Engineer: The target is a phage head morphogenesis domain-containing protein from Parvibium lacunae, possibly one domain of it.
Target sequence: MINGISQSKAICQPKSMGIGLLDSQSKSIPTFNLFETEPWLLDVAKKAINNFHIPWHCDDALIAETKKEAIRCLAAGVRSKSFLNELVPKVFKTKRDATHGIAKITSCGHEAINLYRLAEIGEKRFVWRYCELLCDFPEHSKLDGKEFSLNKGHKGEFPSSRYGCRCRGSIRMPT
Starting binder, a 65-residue minibinder: MFDILESILEEVKGDKELYLRMRLFIEQNLPDPMIYLDPDDKEDKRIIKYYASRVIKELNRVLAQ

Modelled complex:
Amino acid sequence: MINGISQSKAICQPKSMGIGLLDSQSKSIPTFNLFETEPWLLDVAKKAINNFHIPWHCDDALIAETKKEAIRCLAAGVRSKSFLNELVPKVFKTKRDATHGIAKITSCGHEAINLYRLAEIGEKRFVWRYCELLCDFPEHSKLDGKEFSLNKGHKGEFPSSRYGCRCRGSIRMPT
Amino acid sequence: MFDILESILEEVKGDKELYLRMRLFIEQNLPDPMIYLDPDDKEDKRIIKYYASRVIKELNRVLAQ
């Protein structure tokens, strides 16, 4: 479990960041690189990813190299490209499957950041958002919209904390 | 679609706490297309639009209160 809640004392307030919002003609939904303005968030993600269990049937060296690639991609805000050749056809049949395979790793790091930031602003709970088009675990549909403790999650699990989960921990919104 | 998100944020910018919550909600609930999804892939583009519309729906619900 990698919630990182006890590490909030170094930050008085989350720094404001913009999501560059682009029209439908854009090739990508805009993002920004949090790690230039909030570099400690990369350490949160690295700790989560390095401790993450990846259940591939391949050697440990490939798993370690893939974790490094996922961290690089998260830090730079890019998708993996040439590294996919190390996974196709060895682990995945297609590059799209390999891209999504790595995305399940970066999701772990991203969600550790999400929960860390919620704790930093004083939230005690989060809302589980089931990502039905992306998550491998349909049983998570039962959690959608429900609130859980940042300390306990759902029976010790958090969004994206199991390989294949793409669920998100979300800030509570007024009812 | 993203013009709608900007319009909603502009509408609430005078409520500092709600503005922060809505910005965080957007960040937490929209897939990052450069890491998670490829906006040039037809299926991934549909997935991005699907979740963007869910985000907009929730923000509009909050505004209607």
């Amino acid at each position: 479990m990698i919630n990182g809640i006890s590490q909030s004392k170094a930050i008085c307030q989350p720094k404001s960041m913009g999501i560059g919002l682009l029209d439908s003609q854009s090739k990508s939904i805009p993002t920004f690189n949090l790690f230039e303005t909030e570099p400690w968030l990369l350490d949160v993600a690295k700790k989560a990813i390095n401790n993450f269990h990846i259940p591939w049937h391949c050697d440990d060296a490939l798993i370690a190299e893939t974790k490094k690639e996922a961290i690089r991609c998260l830090a730079a805000g890019v998708r993996s490209k040439s590294f996919l050749n190390e996974l196709v056809p060895k682990v995945f049949k297609t590059k799209r499957d390999a891209t999504h395979g790595i995305a399940k790793i970066t999701s772990c790091g991203h969600e550790a950041i999400n929960l860390y930031r919620l704790a930093e602003i004083g939230e005690k709970r989060f809302v589980w958002r089931y990502c039905e088009l992306l998550c491998d675990f349909p049983e998570h549909s039962k959690l959608d919209g429900k609130e859980f403790s940042l300390n306990k999650g759902h029976k010790g699990e958090f969004p994206s904390s199991r390989y294949g989960c793409r669920c998100r921990g979300s800030i509570r919104m007024p009812t | 679609m993203f013009d709608i998100l900007e319009s909603i944020l502009e509408e609430v910018k005078g409520d500092k706490e709600l503005y922060l919550r809505m910005r965080l909600f957007i960040e937490q609930n929209l897939p990052d297309p450069m890491i998670y999804l490829d906006p040039d892939d037809k299926e991934d583009k549909r997935i991005i639009k699907y979740y963007a519309s869910r985000v907009i729906k929730e923000l509009n619900r909050v505004l209607a209160q």
How does this starting design sit?

Analyst: It is a three-helix protein that mostly uses helices 2 and 3. On helix 2, Arg21 pairs with the target's Glu123 and Glu27 with its Arg117, while Leu24 and Phe25 lie against its Ile171. In the loop that follows, Asp38 and Asp41 face the target's Arg79 and Arg96. On helix 3, Ile47 and Tyr51 cover its Leu133 and Leu134. Helix 1 contributes little beyond Phe2 against the target's Leu22. The structures are models, and every rise, fall or tie in binding discussed here is likewise a computed estimate, not a measurement. Whether any of these designs really binds is unknown.

Engineer: Start on helix 2, with Met22 to Phe and Pro31 to Gly. Is the double mutant a stronger binder?

Analyst: Yes, it is predicted to be stronger, and it becomes the best design so far. Met22 only grazes the target's Met173, whereas Phe22 packs against it. Residue 31 makes slight contact either way. The pose also shifts, and Gln28 gains hydrogen bonds to the target's Asn114 and Ser170. A plausible reason is the broader greasy surface of Phe, but the two mutations are tested together, so neither earns the credit alone.

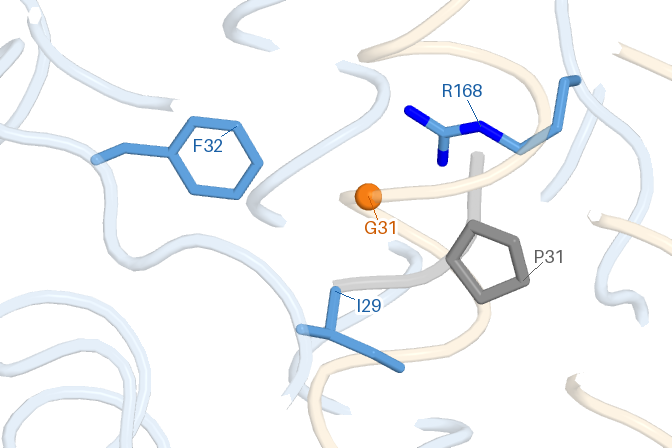
Close-up of the Pro31 to Gly mutation, with the old side chain in gray, the new one in orange and the target's Ile29, Phe32 and Arg168 in blue. These views use one predicted model apiece and draw its polar contacts as dashes; the text goes by what most predictions agree on, which may be fewer bonds.

Engineer: What is the net effect on binding when that design takes Gln28 to Leu, on helix 2, and Asp38 to Glu, in the loop?

Analyst: A net loss in predicted binding, so the mutant is set aside. Gln28 hydrogen-bonds to the side chains of the target's Asn114 and Ser170 and to the backbone of its Ile171. Leu28 still packs on Asn114 and Ser170 but cannot make those side-chain bonds. Glu38 keeps the salt bridge to the target's Arg79. The likeliest reason is the polar groups left without partners around residue 28, though the mutant doesn't separate the two changes.

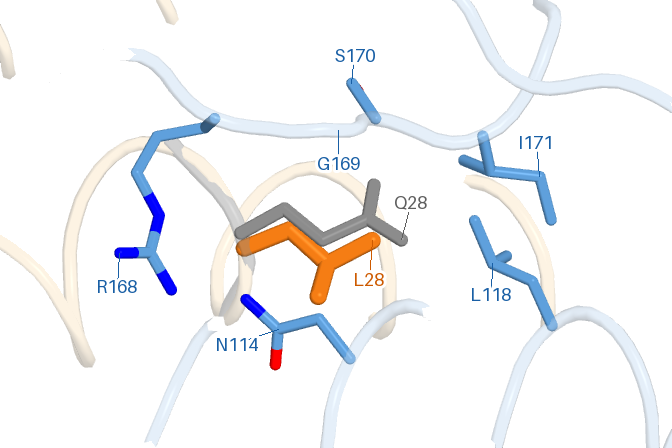
Close-up of the Gln28 to Leu mutation, with the target's Asn114, Leu118, Arg168, Gly169, Ser170 and Ile171.

Engineer: Thinking about Pro33 to Arg, near the end of helix 2, with Tyr50 to Arg on helix 3. Worth it?

Analyst: Not for binding; no real change is predicted, and the best design so far stays. Pro33 packs on the target's Arg168 and makes a backbone hydrogen bond to its Arg166. Arg33 gives up both and rests on the target's Cys131. At position 50, Tyr's hydrogen bond to the target's Glu132 becomes a salt bridge from Arg, and contact with Leu133 remains. That opposite-charge pairing may offset what is lost at 33.

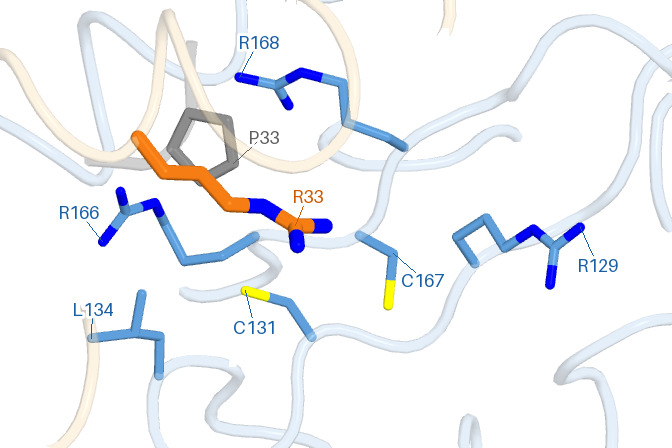
Close-up of the Pro33 to Arg mutation, with the target's Arg129, Cys131, Leu134, Arg166, Cys167 and Arg168.

Engineer: What happens to binding with Leu24 to Glu on helix 2 and Ile47 to Phe on helix 3?

Analyst: It likely goes down, and by a lot; the mutant is dropped. Leu24 packs on the target's Ile171, and Ile47 on its Leu133 and Leu134. With both changed, the model no longer places the binder with confidence, so there are no new contacts to read. Putting Glu's charge against a greasy surface is a likely cause, but the larger Phe47 can't be ruled out.

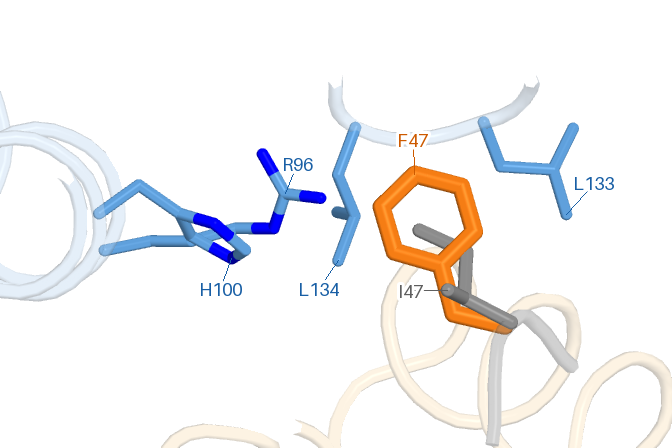
Close-up of the Ile47 to Phe mutation, with the target's Arg96, His100, Leu133 and Leu134.

Engineer: Identify the impact of Tyr19 to Ala and Met34 to Ala, both on helix 2, on binding strength.

Analyst: Predicted binding strength is essentially unaffected, and the mutant isn't carried forward. Residue 19 has no lasting contact with the target before or after. Met34 packs on the target's Ile29, which Ala34 only grazes. The pose shifts: Tyr36 gains contact with the target's Arg79 and Ala103, while Gln28 loses its bond to Ser170 and Tyr51 its bond to Glu132. Those gains and losses may roughly cancel.

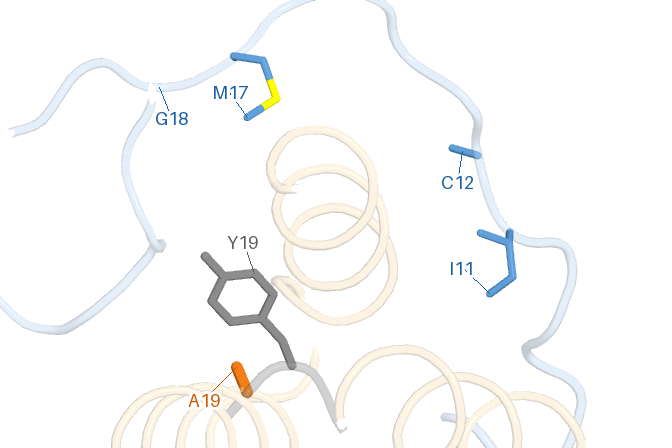
Close-up of the Tyr19 to Ala mutation, with the target's Ile11, Cys12, Met17 and Gly18.

Engineer: Now the charged residues of helix 2: Arg21 to Glu and Glu27 to Gln. Is this mutant a stronger binder?

Analyst: No, it is predicted to be a far weaker one, and the previous best stands. Arg21 forms a salt bridge with the target's Glu123, packs on Ile171 and hydrogen-bonds to the backbone of Arg172. Glu27 pairs with the target's Arg117. The mutant has no reliable predicted pose. Glu21 would set like charge against Glu123, and Gln27 has no charge to offer Arg117; either or both could be responsible.

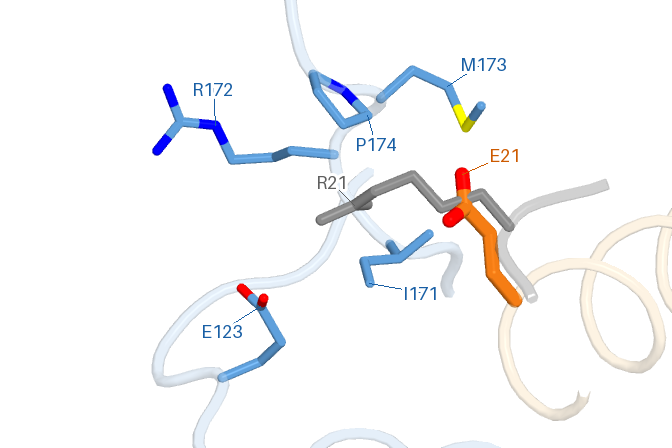
Close-up of the Arg21 to Glu mutation, with the target's Glu123, Ile171, Arg172, Met173 and Pro174.

Engineer: What is the net effect on binding of Asp3 to Glu, on helix 1, plus Leu20 to Val, on helix 2?

Analyst: No net effect is predicted, so the best design so far is unchanged. Residue 3 has no stable contact with the target in either version. Leu20 packs on the target's Cys12, and the shorter Val20 loses that contact. It is probably a minor one, at the edge of the interface.

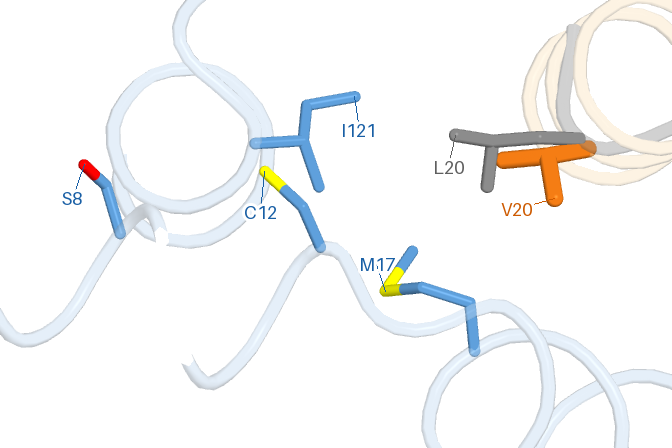
Close-up of the Leu20 to Val mutation, with the target's Ser8, Cys12, Met17 and Ile121.

Engineer: Thinking about Phe25 to Met and Glu27 to Tyr on helix 2. Worth it?

Analyst: Probably not; binding is predicted to fall, and the mutant is rejected. Met25 still packs on the target's Met173, as Phe25 does. Tyr27 keeps contact with the target's Phe32 and adds Pro14, but it loses the salt bridge to Arg117. The missing charge pair is the likeliest reason, though the pose shifts too and both residues change at once.

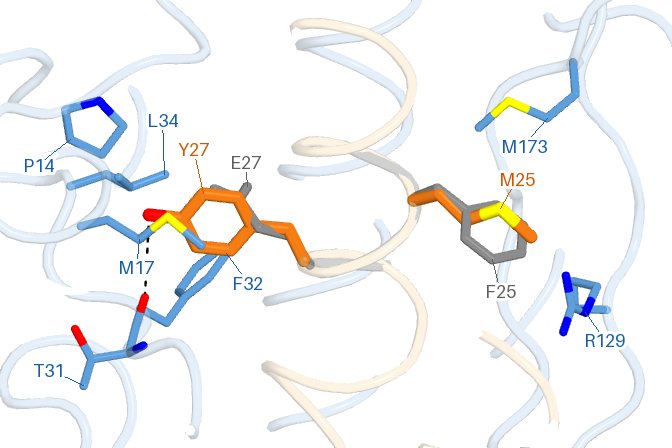
Close-up of the Glu27 to Tyr and Phe25 to Met mutations, with the target's Pro14, Met17, Thr31, Phe32, Leu34, Arg129 and Met173.

Engineer: What happens to binding with Pro33 to Ser on helix 2 and Asp41 to Ser in the loop?

Analyst: It likely stays put, and the mutant isn't adopted. Ser33 keeps the backbone hydrogen bond to the target's Arg166 but not the contact with Arg168. Ser41 loses Asp41's salt bridge to the target's Arg96, and Asp38 loses its own to Arg79. The contacts don't fully explain the tie, although Asp44 still pairs with Arg96 and may cover part of the loss.

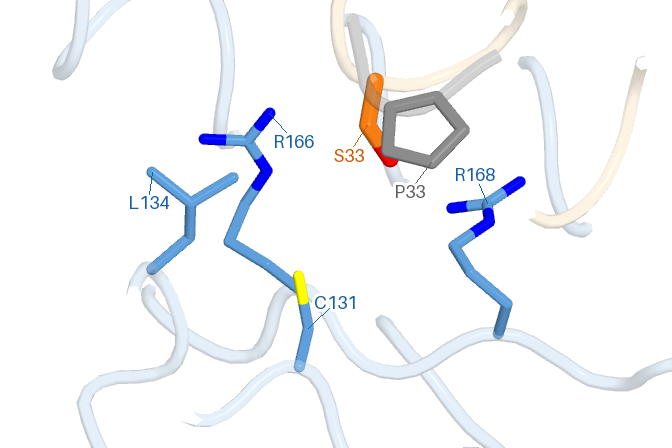
Close-up of the Pro33 to Ser mutation, with the target's Cys131, Leu134, Arg166 and Arg168.

Engineer: Identify the impact of Asp41 to Glu in the loop and Tyr51 to Pro on helix 3.

Analyst: Predicted binding strength decreases sharply, and the best design so far is kept. Tyr51 packs on the target's Cys131, Glu132 and Leu133 and hydrogen-bonds to Glu132 and to the backbone there. In the mutant, the pose can't be trusted. Pro has no such side chain and fits poorly within a helix, which makes it the likelier culprit. Glu41 keeps the negative charge, but it isn't tested separately.

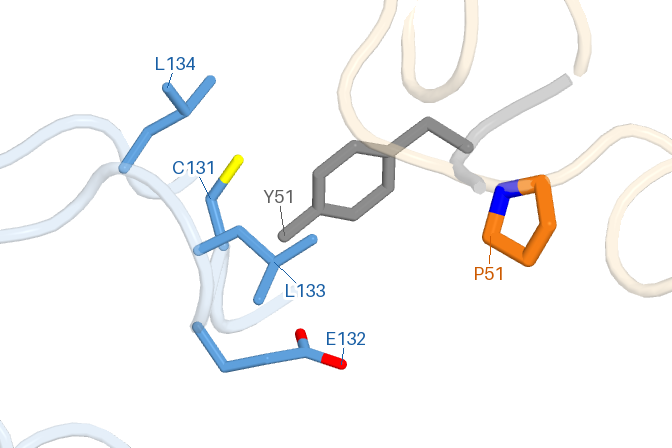
Close-up of the Tyr51 to Pro mutation, with the variant laid onto the earlier design's pose and the target's Cys131, Glu132, Leu133 and Leu134.

Engineer: On helix 1, take Leu9 to Pro and Lys13 to Glu. Is this mutant a stronger binder?

Analyst: No, it is predicted to bind about as well, and it goes no further. Neither original residue has a steady contact with the target. After a shift in pose, Pro9 packs on the target's Ile11, as do Ile56 and Leu59 from helix 3, while Gln28 loses its hydrogen bond to Ser170. The new greasy contacts may simply balance that loss.

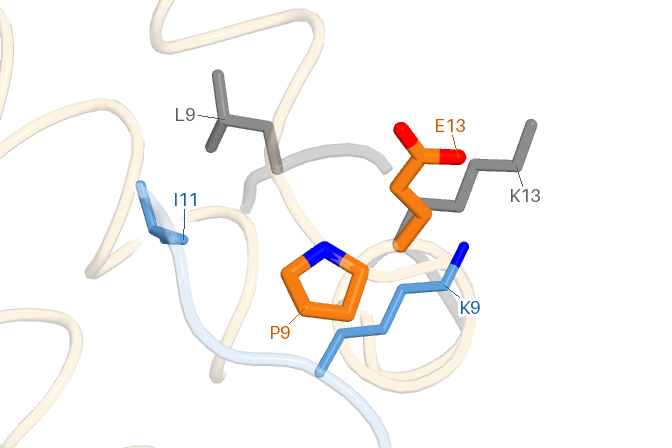
Close-up of the Leu9 to Pro and Lys13 to Glu mutations, with the old binder laid onto the new pose and the target's Lys9 and Ile11.

Engineer: What is the net effect of Pro33 to Leu and Tyr36 to Ser, both towards the end of helix 2?

Analyst: A net gain in predicted binding, and this mutant becomes the best design so far. Leu33 makes only slight contact with the target's Leu134 and Arg166. Tyr36 packs on the target's Cys73, Val78, Thr106 and His110; Ser36 gives that up, touches Ala103 and hydrogen-bonds to Arg166. The pose shifts, Asp32 gains a salt bridge to Arg166, and Gln28 loses several hydrogen bonds. The smaller Ser may make room for that new charge pair, but the two mutations share the credit.

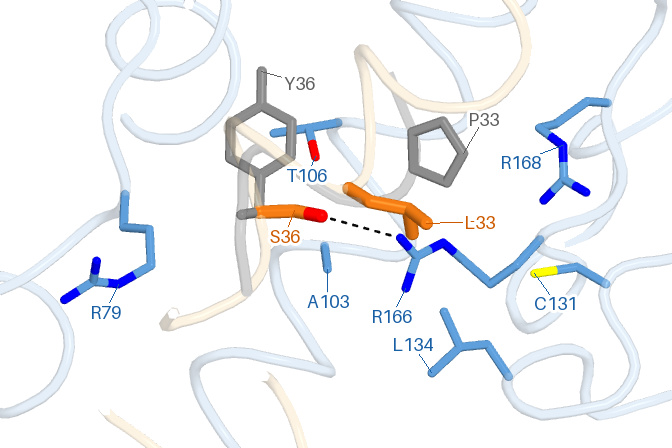
Close-up of the Tyr36 to Ser and Pro33 to Leu mutations, with the target's Arg79, Ala103, Thr106, Cys131, Leu134, Arg166 and Arg168.

Engineer: Thinking about Asp3 to Gly and Glu6 to Asp on helix 1 of this new best. Worth it?

Analyst: Not for binding; no change is expected, and the mutant is left behind. Residue 3 stays out of contact. Asp6 gains hydrogen bonds to the target's Ser28 and packs on Lys27, where Glu6 has no steady contact. Why these additions bring no predicted gain isn't clear from the contacts.

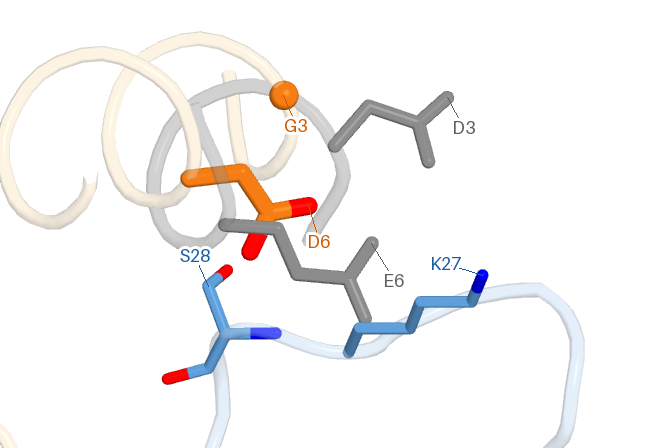
Close-up of the Glu6 to Asp and Asp3 to Gly mutations, with the target's Lys27 and Ser28.

Engineer: What happens to binding with Arg23 to Leu on helix 2 and Asp38 to Leu in the loop?

Analyst: It likely stays put, so the best design doesn't change. Arg23 hydrogen-bonds to the backbone of the target's Gly18 and packs on Leu21; Leu23 packs on Pro14 and Met17 instead. Leu38 swaps the salt bridge to Arg79 for packing on Arg96 and Thr99. Greasy contact appears to stand in for polar contact at these two sites.

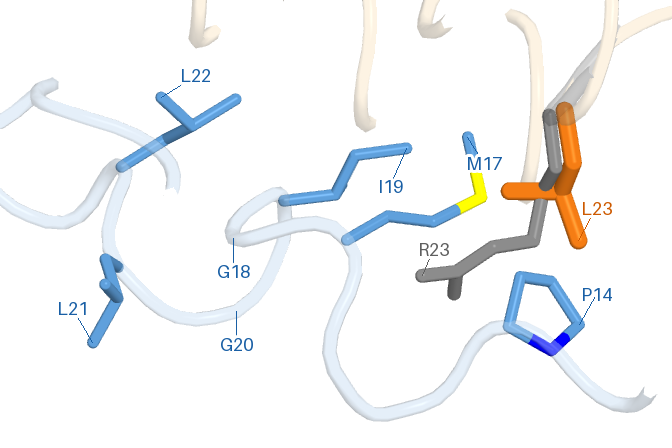
Close-up of the Arg23 to Leu mutation, with the target's Pro14, Met17, Gly18, Ile19, Gly20, Leu21 and Leu22.

Engineer: Identify the impact of Leu20 to Val and Phe22 to Met on helix 2.

Analyst: Predicted binding strength is about the same, and the mutant isn't kept. Val20 moves from the target's Met17 to Pro14, and Met22 only grazes the Met173 that Phe22 packs on. Restoring Met22 costs nothing measurable in the predictions here, so Phe22 may matter less than its contact suggests, at least in this version of the binder.

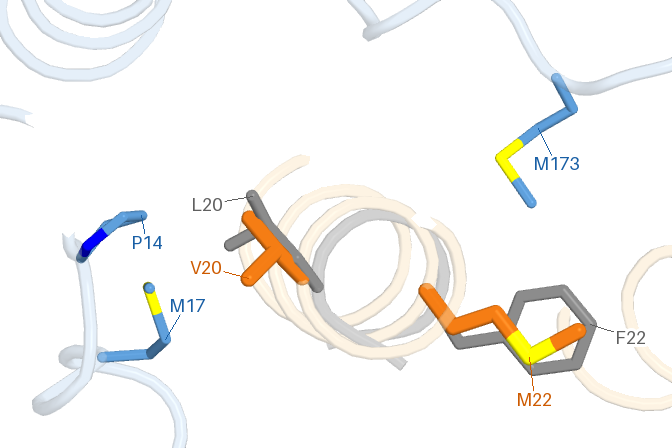
Close-up of the Leu20 to Val and Phe22 to Met mutations, with the target's Pro14, Met17 and Met173.

Engineer: Take Asp32 to Lys on helix 2 and Tyr50 to Val on helix 3. Is this mutant a stronger binder?

Analyst: No, it is predicted to bind about as well, and it doesn't replace the best design. Asp32 pairs with the target's Arg166 and hydrogen-bonds to Thr106. Lys32 pairs with the target's Glu111 instead and hydrogen-bonds to Ser107. Val50 keeps contact with Leu133 but loses Tyr's hydrogen bond to Glu132. One salt bridge replacing another may explain much of the tie.

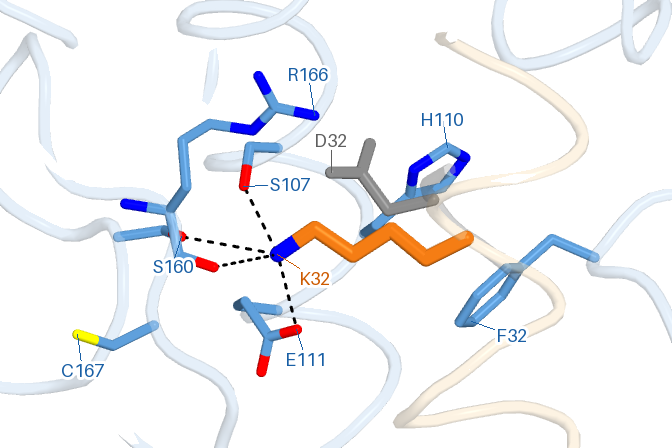
Close-up of the Asp32 to Lys mutation, with the target's Phe32, Ser107, His110, Glu111, Ser160, Arg166 and Cys167.

Engineer: Which design ends up best overall?

Analyst: The one carrying Met22 to Phe, Pro31 to Gly, Pro33 to Leu and Tyr36 to Ser, which is predicted to bind better than the start.
Final sequence: MFDILESILEEVKGDKELYLRFRLFIEQNLGDLMISLDPDDKEDKRIIKYYASRVIKELNRVLAQ

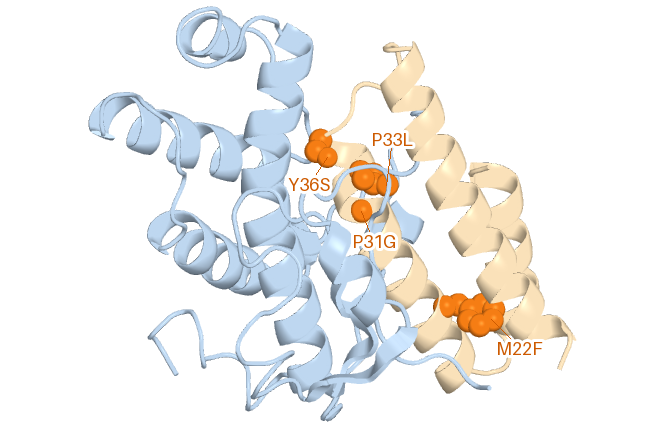
The whole final complex, with the target in pale blue, the binder in pale orange and the side chains that differ from the start as orange spheres.

Engineer: So what does this target want from a binder?

Analyst: The predictions favor a charged, greasy and polar mix along helix 2. Position 21 suits a positive residue facing the target's Glu123, and position 27 a negative one facing Arg117; both mutants that remove Glu27's charge are predicted to do worse, though each carries a second change. Position 24 suits a greasy residue against Ile171, and position 28 a polar one that can hydrogen-bond. On helix 3, Ile47 and Tyr51 suit the strip from Cys131 to Leu134. What to avoid is Glu at 21 or 24, Leu at 28 and Pro at 51, with the caution that each was tested alongside another mutation.

Gly31, Leu33 and Ser36 appear only in improved pairs, so their separate worth is unknown. Positions 20, 23, 32, 38, 41 and 50 each tolerate at least one substitution without a predicted loss, as do the helix 1 sites tried. A new contact there, even a hydrogen bond, is no promise of tighter predicted binding.